# Antibody variants against a barstar domain

The target is a bacterial protein containing a barstar (barnase inhibitor) domain.

Target sequence: MATVQLAGDRITDWDSFHTESAQAFGFPDFYGRNMDAWVDCLSYLRDDEGMCRFKLKPKEVLTIEISHSADLHKRLPDLVEDVEFCCTAINDRCEDYGEPPVIELVWK

Starting antibody Fv: VH: EVTLKESGPALVKPTQTLTLTCTFSGFSLSTGGLGIGWIRQPPGKALEWLANIIWSDVKLYNPSLKNRLTISKDTSKNQVVLTMTNMDPVDTATYYCARKTHFGFDVWGQGTMVTVSS VL: DIQMTQSPSSLSASVGDRVTITCLASEDIYGNLAWYQQKPGKAPKLLIYAADNLESGVPSRFSGSGSGTDYTLTISSLQPEDFATYYCQQVLGFITTFGGGTKVEIK

Computed backbone of the complex, before any changes:
């Protein structure tokens, strides 16, 4: 079981979100700091040549825990919505391949 | 040399389904950072993004056109296919496929004009 | 959705003129902006990515600048081949959007 934590109180805008994400996930230097890039970097979690530091076994799940989330929902509702949609897009690909979801998003 | 080429019908009747194929060469999607997107442009009007697919097969769609769009790839043929249902005359446009990076669309196909008319 | 308002919608200029085109985003996009050139009957061509980075093979008379919501494309000395329509694109969100375009015409 793999878990990564993002501190919601360190996320004050999109720029800080991408900074926190790149550090927590270990995204490559060419990371575009946008949600298309975020999805791309997290789309290879179960692959040998991924774009982040997590390399999951078959059927293993990455749990993304975002703390202080009630305040984050209030301050940045559009950001929260985009993160949820992007995690869903990544998991939908798993379903297309007959595989279990790869990401579990947990708001704490 | 990176190339992309769109193919499909030039004329479609209202309510029919449009199927467009993007055939590409000169690059690989086997490493991250690259994908294929579809963009359309009505005559004399601005560009409108439709959908993206990345090599992992993760897909993103323009929500204003959800339920009408399906994007898929066939890596054995170096092709990406876009399907758009329930075509209407307002969908008359030139349709482009393009290679996407994290920063936008760096190489475009020549485009294919699709007219939707009775 | 992040809306991009591009201005002017058209302009007339002479060869050698300095031309500036602006894009306003409806919210901060943190430099996630691309600029494209499109000539009549042709596909768009990427000029500038990440607000101020010149794409390989693009002449140095083109430059991009801006931050926050306000972005500018500048052509320092307009050439005959630069008469085209220019589009900006925000790439911050999962939904990407283009500006309405700026047509640069010969005076």
């Amino acid at each position: 079981m793999a878990t990564v934590q993002l501190a919601g109180d360190r996320i004050t805008d999109w720029d800080s979100f991408h900074t926190e994400s790149a550090q927590a996930f270990g995204f490559p230097d060419f990371y575009g700091r946008n949600m298309d890039a975020w999805v791309d970097c997290l789309s290879y979690l179960r692959d040998d040549e991924g774009m982040c530091r997590f390399k999951l076994k078959p059927k293993e799940v990455l749990t993304i825990e975002i703390s202080h989330s009630a305040d984050l929902h209030k301050r940045l509702p559009d950001l929260v919505e985009d993160v949820e949609f992007c995690c869903t897009a990544i998991n939908d690909r798993c379903e297309d391949y007959g595989e279990p979801p790869v990401i579990e998003l947990v708001w704490k | 040399e990176v190339t992309l080429k769109e193919s499909g019908p030039a004329l479609v009747k209202p309510t029919q389904t449009l199927t467009l194929t993007c055939t590409f060469s000169g690059f690989s999607l086997s490493t991250g950072g690259l994908g294929i997107g579809w963009i359309r442009q009505p005559p004399g009007k601005a560009l409108e993004w439709l959908a993206n697919i990345i090599w992992s097969d993760v897909k993103l769609y323009n929500p204003s056109l959800k339920n009408r769009l399906t994007i898929s790839k066939d890596t054995s043929k170096n092709q990406v296919v876009l399907t758009m249902t329930n075509m209407d005359p307002v969908d008359t446009a030139t349709y482009y496929c393009a290679r996407k990076t994290h920063f936008g669309f760096d190489v475009w196909g020549q485009g294919t004009m699709v007219t939707v008319s009775s | 959705d992040i809306q991009m308002t591009q201005s002017p919608s058209s302009l007339s200029a002479s060869v050698g003129d300095r031309v500036t085109i602006t894009c306003l985003a409806s919210e901060d996009i943190y430099g996630n902006l691309a600029w494209y050139q499109q000539k009549p009957g042709k596909a768009p061509k990427l000029l500038i990515y990440a607000a101020d980075n010149l794409e390989s093979g693009v002449p140095s008379r083109f430059s991009g600048s801006g931050s926050g919501t306000d972005y500018t494309l500048t052509i320092s000395s307009l050439q005959p081949e630069d008469f085209a329509t220019y589009y900006c694109q925000q790439v911050l969100g999962f939904i990407t959007t283009f500006g309405g375009g700026t047509k640069v015409e010969i005076k």

Every structure and effect here is predicted, and none comes from a binding measurement. Numbering is sequential along each chain, with H: and L: marking antibody heavy- and light-chain residues and target residues left unprefixed.

## 1. Candidate L:V91A

How does L:V91A change binding?

It leaves predicted binding about as it is. In CDR-L3, L:Val91 hydrogen-bonds through its backbone to Asn34, whereas alanine only grazes that residue. The bond seems to contribute little. The starting design remains the parent sequence, the best so far.

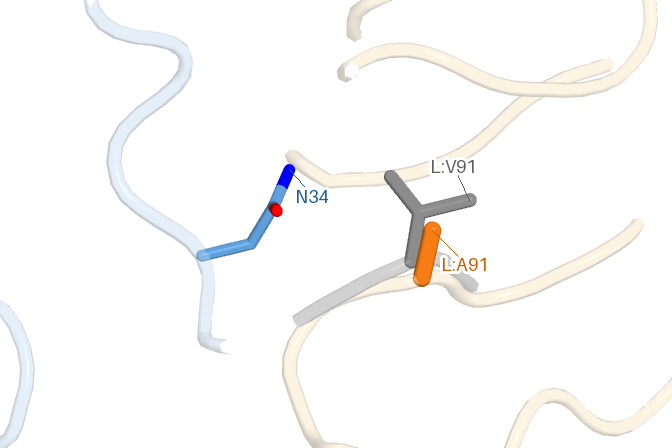
L:V91A beside Asn34, with the old side chain gray, the new one orange and the target blue. Throughout, dashed lines are the polar contacts of just the one model drawn; the text follows the consensus of the predictions, so the two can differ.

## 2. Candidate H:D57Y

Is there any binding benefit from H:D57Y?

None; it is a predicted liability. H:Asp57 in CDR-H2 rests against Tyr97 and hydrogen-bonds to it. The tyrosine variant cannot be placed reliably, so loss of that compact polar contact is only a possible cause.

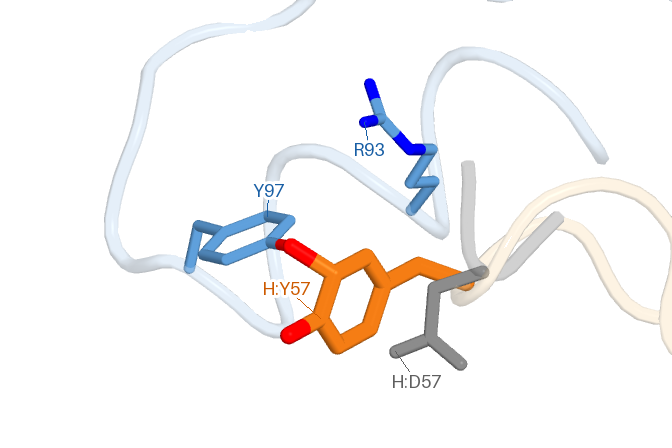
H:D57Y with Arg93 and Tyr97 of the target.

## 3. Candidate L:F94I

What happens to binding when L:F94I is introduced?

Predicted binding increases. L:Phe94 in CDR-L3 lies against the helical residues Asp82, Phe85 and Cys86. Isoleucine keeps these neighbours and adds Met35, suggesting that a smaller, branched hydrophobe fits better. Elsewhere, H:Leu60 meets Phe85, and the L:Val91 backbone bond to Asn34 disappears. The edit joins the parent sequence.

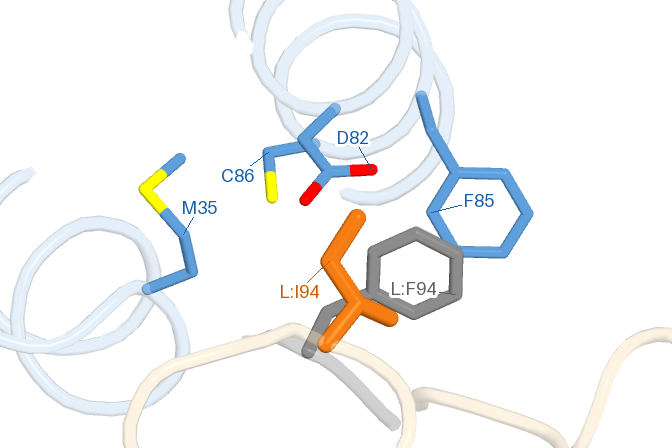
L:F94I among Met35, Asp82, Phe85 and Cys86.

## 4. Candidate H:L60Y

Is the effect of H:L60Y on affinity positive, negative or null?

The computed effect is strongly negative. H:Leu60 in CDR-H2 gives Phe85 a nonpolar partner. Tyrosine's rigid ring and hydroxyl may suit that contact poorly, although there is no dependable pose to show it.

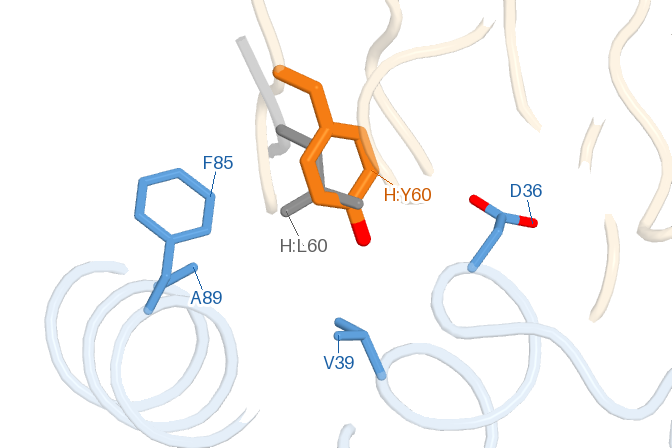
H:L60Y with Asp36, Val39, Phe85 and Ala89.

## 5. Candidate L:L92Y

Does L:L92Y weaken or strengthen binding?

It weakens modelled binding. Like L:Leu92, tyrosine at this CDR-L3 position touches Trp14 and makes a backbone hydrogen bond with Met35. It also reaches His18 and Asn34, and the L:Val91 bond returns. However, H:Asp57 loses its bond to Tyr97 and sits near the like-charged Asp96, while H:Lys100 loses packing against Asp36. The larger ring may gain local contact by unsettling the heavy chain's fit.

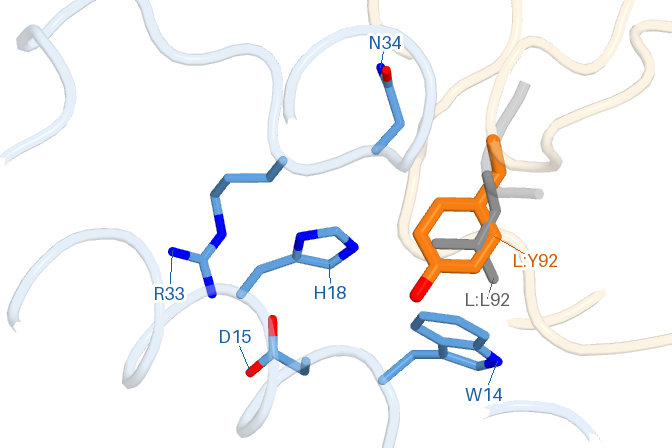
L:L92Y with Trp14, His18 and Asn34.

## 6. Candidate H:N52F

If the parent sequence acquires H:N52F, which way does binding move?

Sharply downward, by prediction. H:Asn52 in CDR-H2 only brushes Asp36, so its contacts do not explain the drop. The variant's placement is uncertain, and there may simply be no room for a phenyl ring.

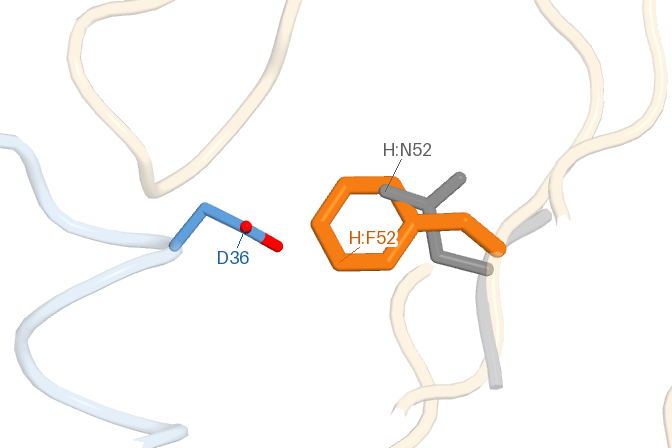
H:N52F near Asp36, with the variant laid onto the earlier design's pose.

## 7. Candidate H:L60S

What does H:L60S do to binding?

It severely erodes predicted binding. No trustworthy pose emerges, but serine is probably too short and polar to replace leucine against Phe85. Since tyrosine also fares badly, the position appears to need both leucine's shape and its nonpolar surface.

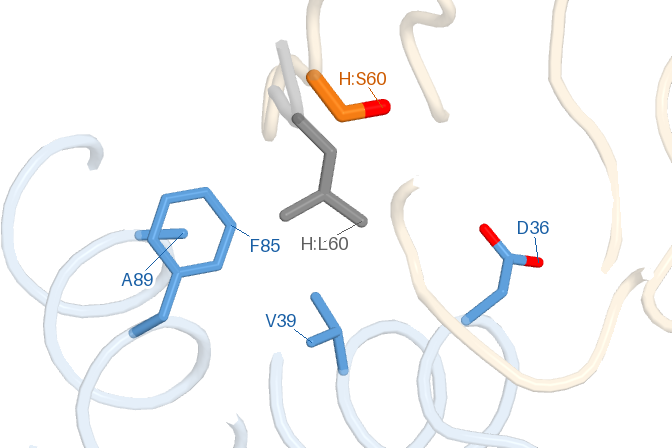
H:L60S with Asp36, Val39, Phe85 and Ala89.

## 8. Candidate L:L92E

Does binding gain anything from L:L92E?

No, the edit is a large predicted liability. L:Leu92 lies against Trp14, and glutamate would bring a charge to that hydrophobic contact. The cost of shielding it from water is a plausible reason, though the variant's geometry is unresolved.

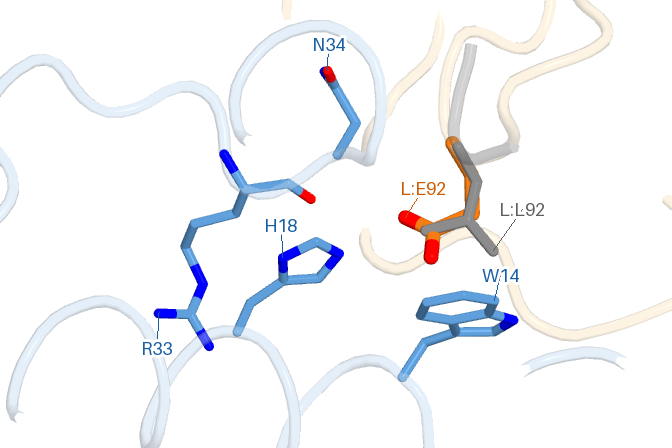
L:L92E with Trp14, His18, Arg33 and Asn34.

## 9. Candidate H:V58Y

With H:V58Y in place, what happens to binding?

Computed binding decreases greatly. H:Val58 in CDR-H2 nestles among the helical residues Ser43, Ala89, Ile90 and Arg93. Tyrosine is probably too bulky for this space, an inference from valine's surroundings because the variant has no reliable pose.

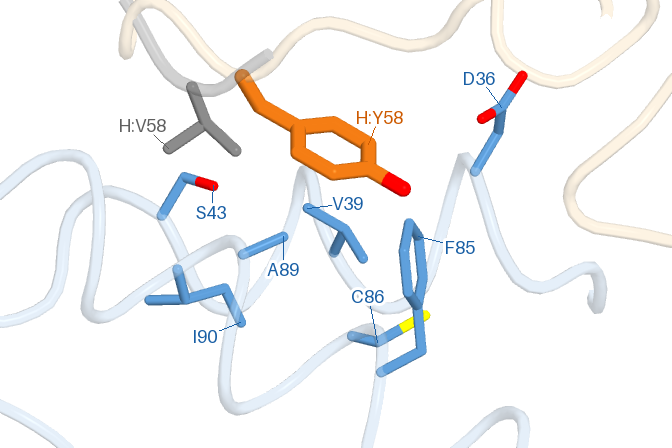
H:V58Y with Val39, Ser43, Ala89 and Ile90.

## 10. Candidate L:Y30K

Is L:Y30K positive, negative or neutral for affinity?

Strongly negative, as modelled. L:Tyr30 in CDR-L1 lies across Asp13, Trp14 and Asp15. Lysine could in principle pair with the aspartates, yet the variant finds no convincing placement. The ring's broad surface may matter more here than opposite charge.

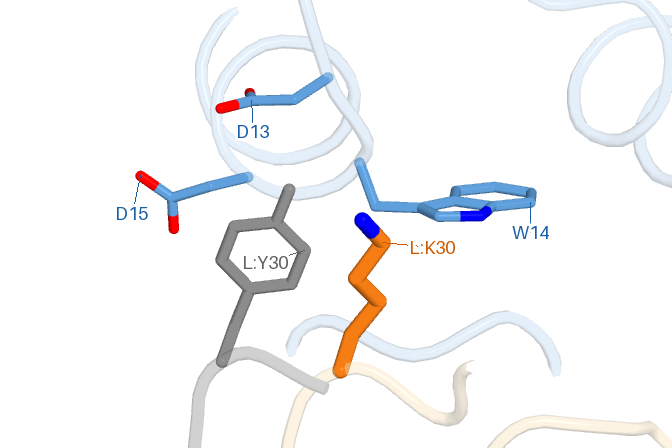
L:Y30K beside Asp13, Trp14 and Asp15.

## 11. Candidate H:K100Y

Does H:K100Y strengthen binding or weaken it?

It weakens predicted binding. H:Lys100 in CDR-H3 forms a salt bridge with Asp36. Tyrosine still touches Asp36 but cannot balance its charge, which probably accounts for some of the decline. The contacts of H:Leu60 with Phe85 and L:Ile94 with Asp82 also lapse.

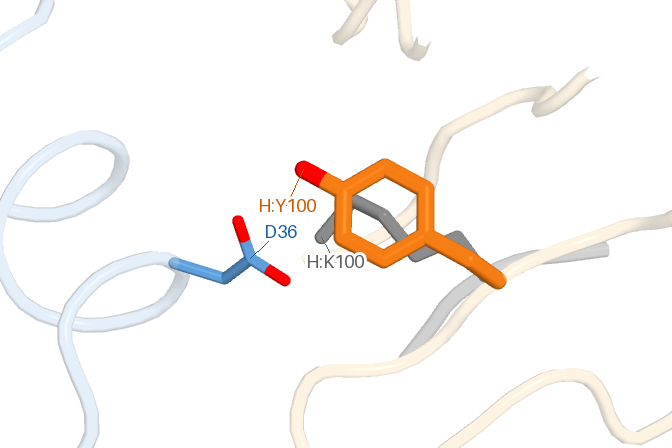
H:K100Y beside Asp36.

## 12. Candidate L:G93R

Suppose the parent sequence acquires L:G93R. Where does binding go?

Steeply upward, by prediction. L:Gly93 in CDR-L3 only skims Met35. Arginine lies against Trp14, Asp78 and Asp82, hydrogen-bonds to the Asp78 backbone, and forms salt bridges with Asp78, Glu81 and Asp82. Its long, positive side chain appears well matched to this acidic helical surface.

In addition, H:Leu60 reaches Ala89 and the L:Ile94 backbone bonds to Asp82. The parent sequence now carries L:G93R/L:F94I.

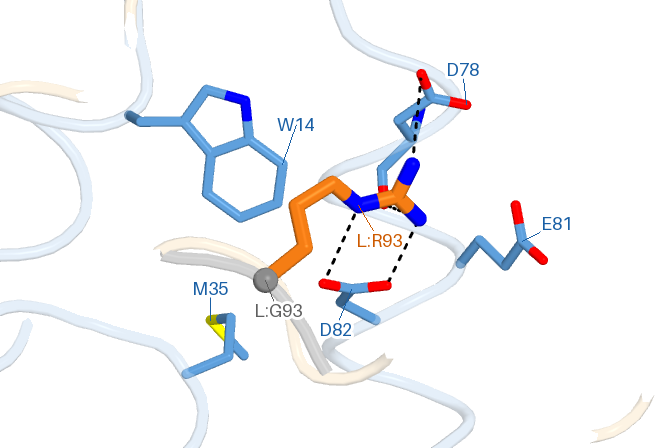
L:G93R with Trp14, Met35, Asp78, Glu81 and Asp82.

## 13. Candidate L:R93Y

How does L:R93Y alter binding?

It greatly erodes computed binding. Tyrosine still contacts Trp14, Asp78 and Asp82 and adds a hydrogen bond to Trp14, but the salt bridges and the bond to the Asp78 backbone vanish. H:Ile54 also loses contact with Asp40, and H:Phe103 with Gly32. Filling the space seems a poor substitute for supplying charge.

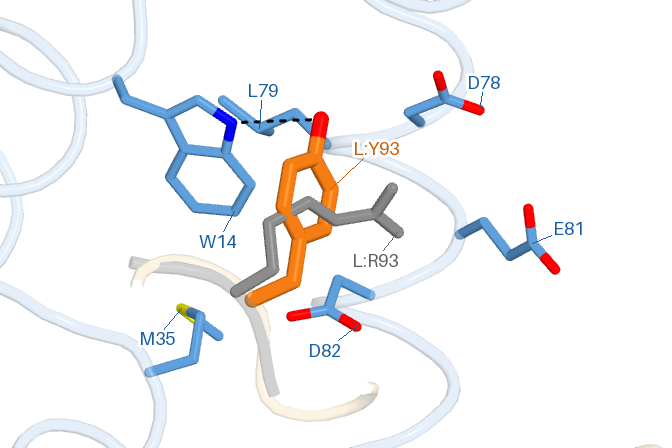
L:R93Y with Trp14, Asp78, Glu81 and Asp82.

## 14. Candidate H:G32P

Does H:G32P bring any binding benefit?

Neither benefit nor harm is predicted. H:Gly32 in CDR-H1 makes only glancing contact with Asp40 and Tyr44, as proline does with Asp40 and Met51. H:Ile54 loses its packing against Asp40 at no evident net cost. The position looks peripheral, and the edit is not carried forward.

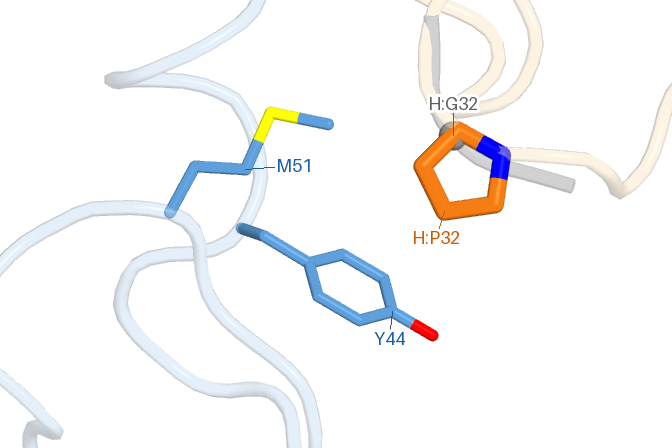
H:G32P near Tyr44 and Met51.

## 15. Candidate L:Y30D

What becomes of binding once L:Y30D is made?

Modelled binding decreases sharply. In the current parent sequence, L:Tyr30 rests against Trp14 and Asp15. Aspartate gives up Trp14 and sets a negative charge beside Asp15, while H:Val58 loses Ile90. Because lysine also does badly, the missing ring is the likely shared cause, with repulsion an added burden here.

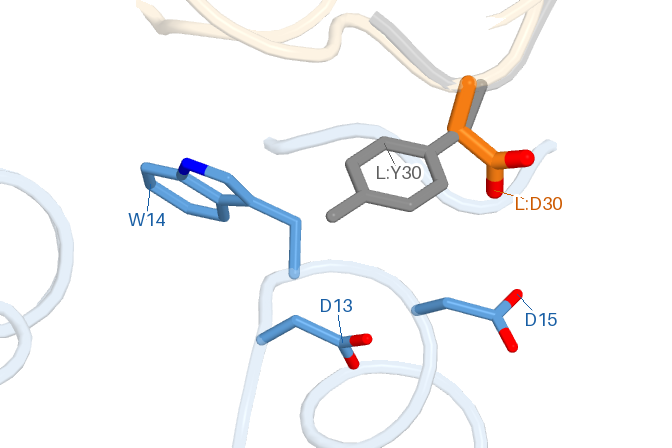
L:Y30D beside Asp13, Trp14 and Asp15.

## 16. Candidate H:W55R

Does H:W55R have a positive, negative or null effect on affinity?

The predicted effect is negative. H:Trp55 in CDR-H2 leans on Tyr44. Arginine retains that contact and bonds to the Glu49 backbone, but H:Leu60 loses Ala89 and L:Arg93 loses its bond to the Asp78 backbone. Aromatic packing against Tyr44 may seat the whole interface better.

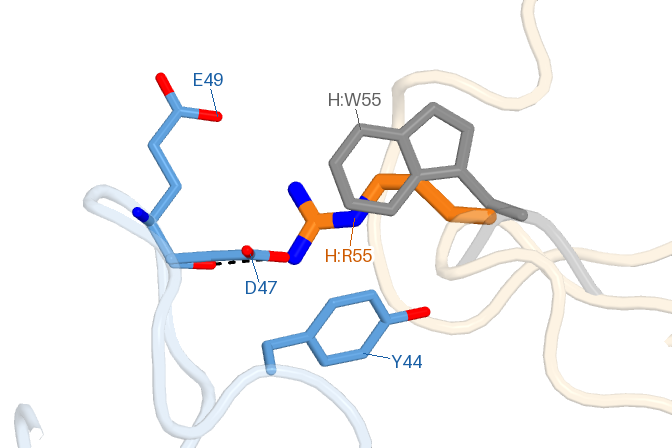
H:W55R with Tyr44, Asp47 and Glu49.

## 17. Candidate L:R93K

Is binding weaker or stronger with L:R93K?

Predicted binding is weaker. Lysine keeps the Trp14 contact and the Asp78 salt bridge, but loses the bridges to Glu81 and Asp82 and the backbone hydrogen bond. The penalty is milder than tyrosine's, suggesting that charge helps and that arginine's broad guanidinium group spans the acidic cluster better.

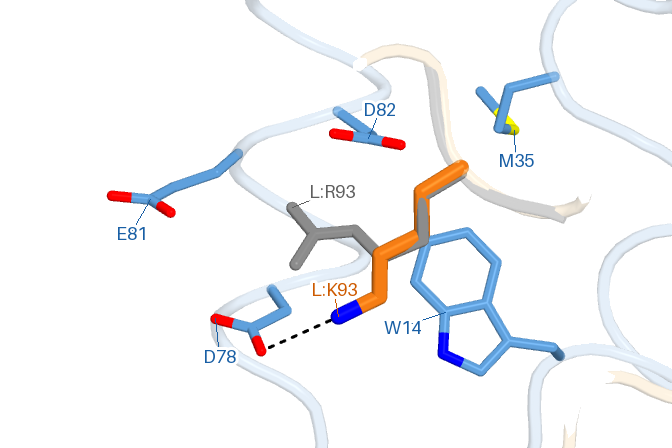
L:R93K with Trp14, Asp78, Glu81 and Asp82.

## 18. Candidate H:H102W

If H:H102W enters the parent sequence, in which direction does binding move?

Upward, by prediction. H:His102 in CDR-H3 touches Ala37 and Asp40, hydrogen-bonds to Asp40, and bonds through its backbone to Asn34. Tryptophan preserves all of this while extending to Phe30, Tyr31, Gly32, Cys41 and Met51. The indole appears to fill a largely nonpolar recess while still offering a ring NH. The edit is kept.

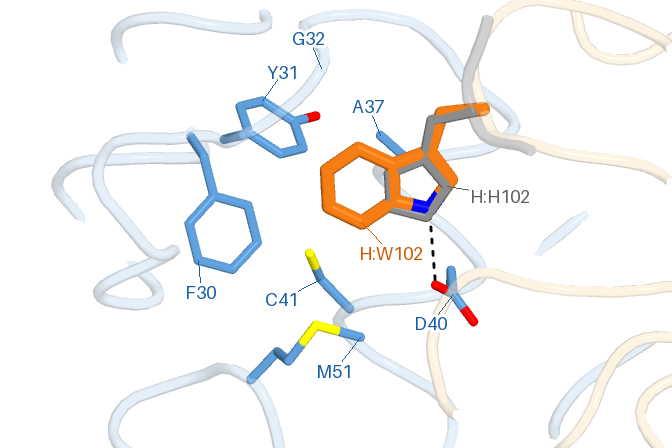
H:H102W among Phe30, Tyr31, Gly32, Ala37, Asp40, Cys41 and Met51.

## What the predictions favor

The best design carries H:H102W/L:G93R/L:F94I. It has a confidently modelled interface and is predicted to bind far better than the start.

Final sequence: VH: EVTLKESGPALVKPTQTLTLTCTFSGFSLSTGGLGIGWIRQPPGKALEWLANIIWSDVKLYNPSLKNRLTISKDTSKNQVVLTMTNMDPVDTATYYCARKTWFGFDVWGQGTMVTVSS VL: DIQMTQSPSSLSASVGDRVTITCLASEDIYGNLAWYQQKPGKAPKLLIYAADNLESGVPSRFSGSGSGTDYTLTISSLQPEDFATYYCQQVLRIITTFGGGTKVEIK

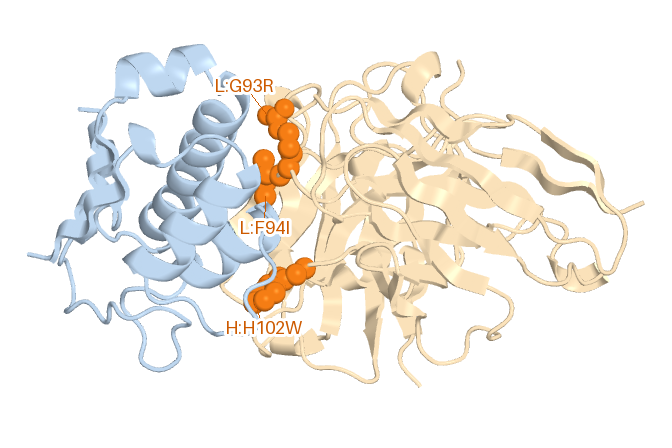
The whole final complex, with the target pale blue, the binder pale orange and the side chains that differ from the start as orange spheres.

The predictions favor positive charge where it can pair directly with the target's acids: arginine at L:93 for Asp78, Glu81 and Asp82, and lysine at H:100 for Asp36. They favor aromatic rings at H:102, where tryptophan combines broad packing with a bond to Asp40, at L:30 against Trp14, and at H:55 against Tyr44.

Branched aliphatic side chains are preferred on the helical surfaces: L:Leu92 at Trp14, L:Ile94 at Met35 and Phe85, H:Val58 at Ala89 and Ile90, and H:Leu60 at Phe85. The compact polar residues H:Asn52 and H:Asp57 are best retained.

The changes predicted to hurt are aromatic rings at these aliphatic and compact polar positions, serine at H:60, glutamate at L:92, charged replacements for L:Tyr30 or H:Trp55, and any loss of the salt bridges made by L:Arg93 and H:Lys100.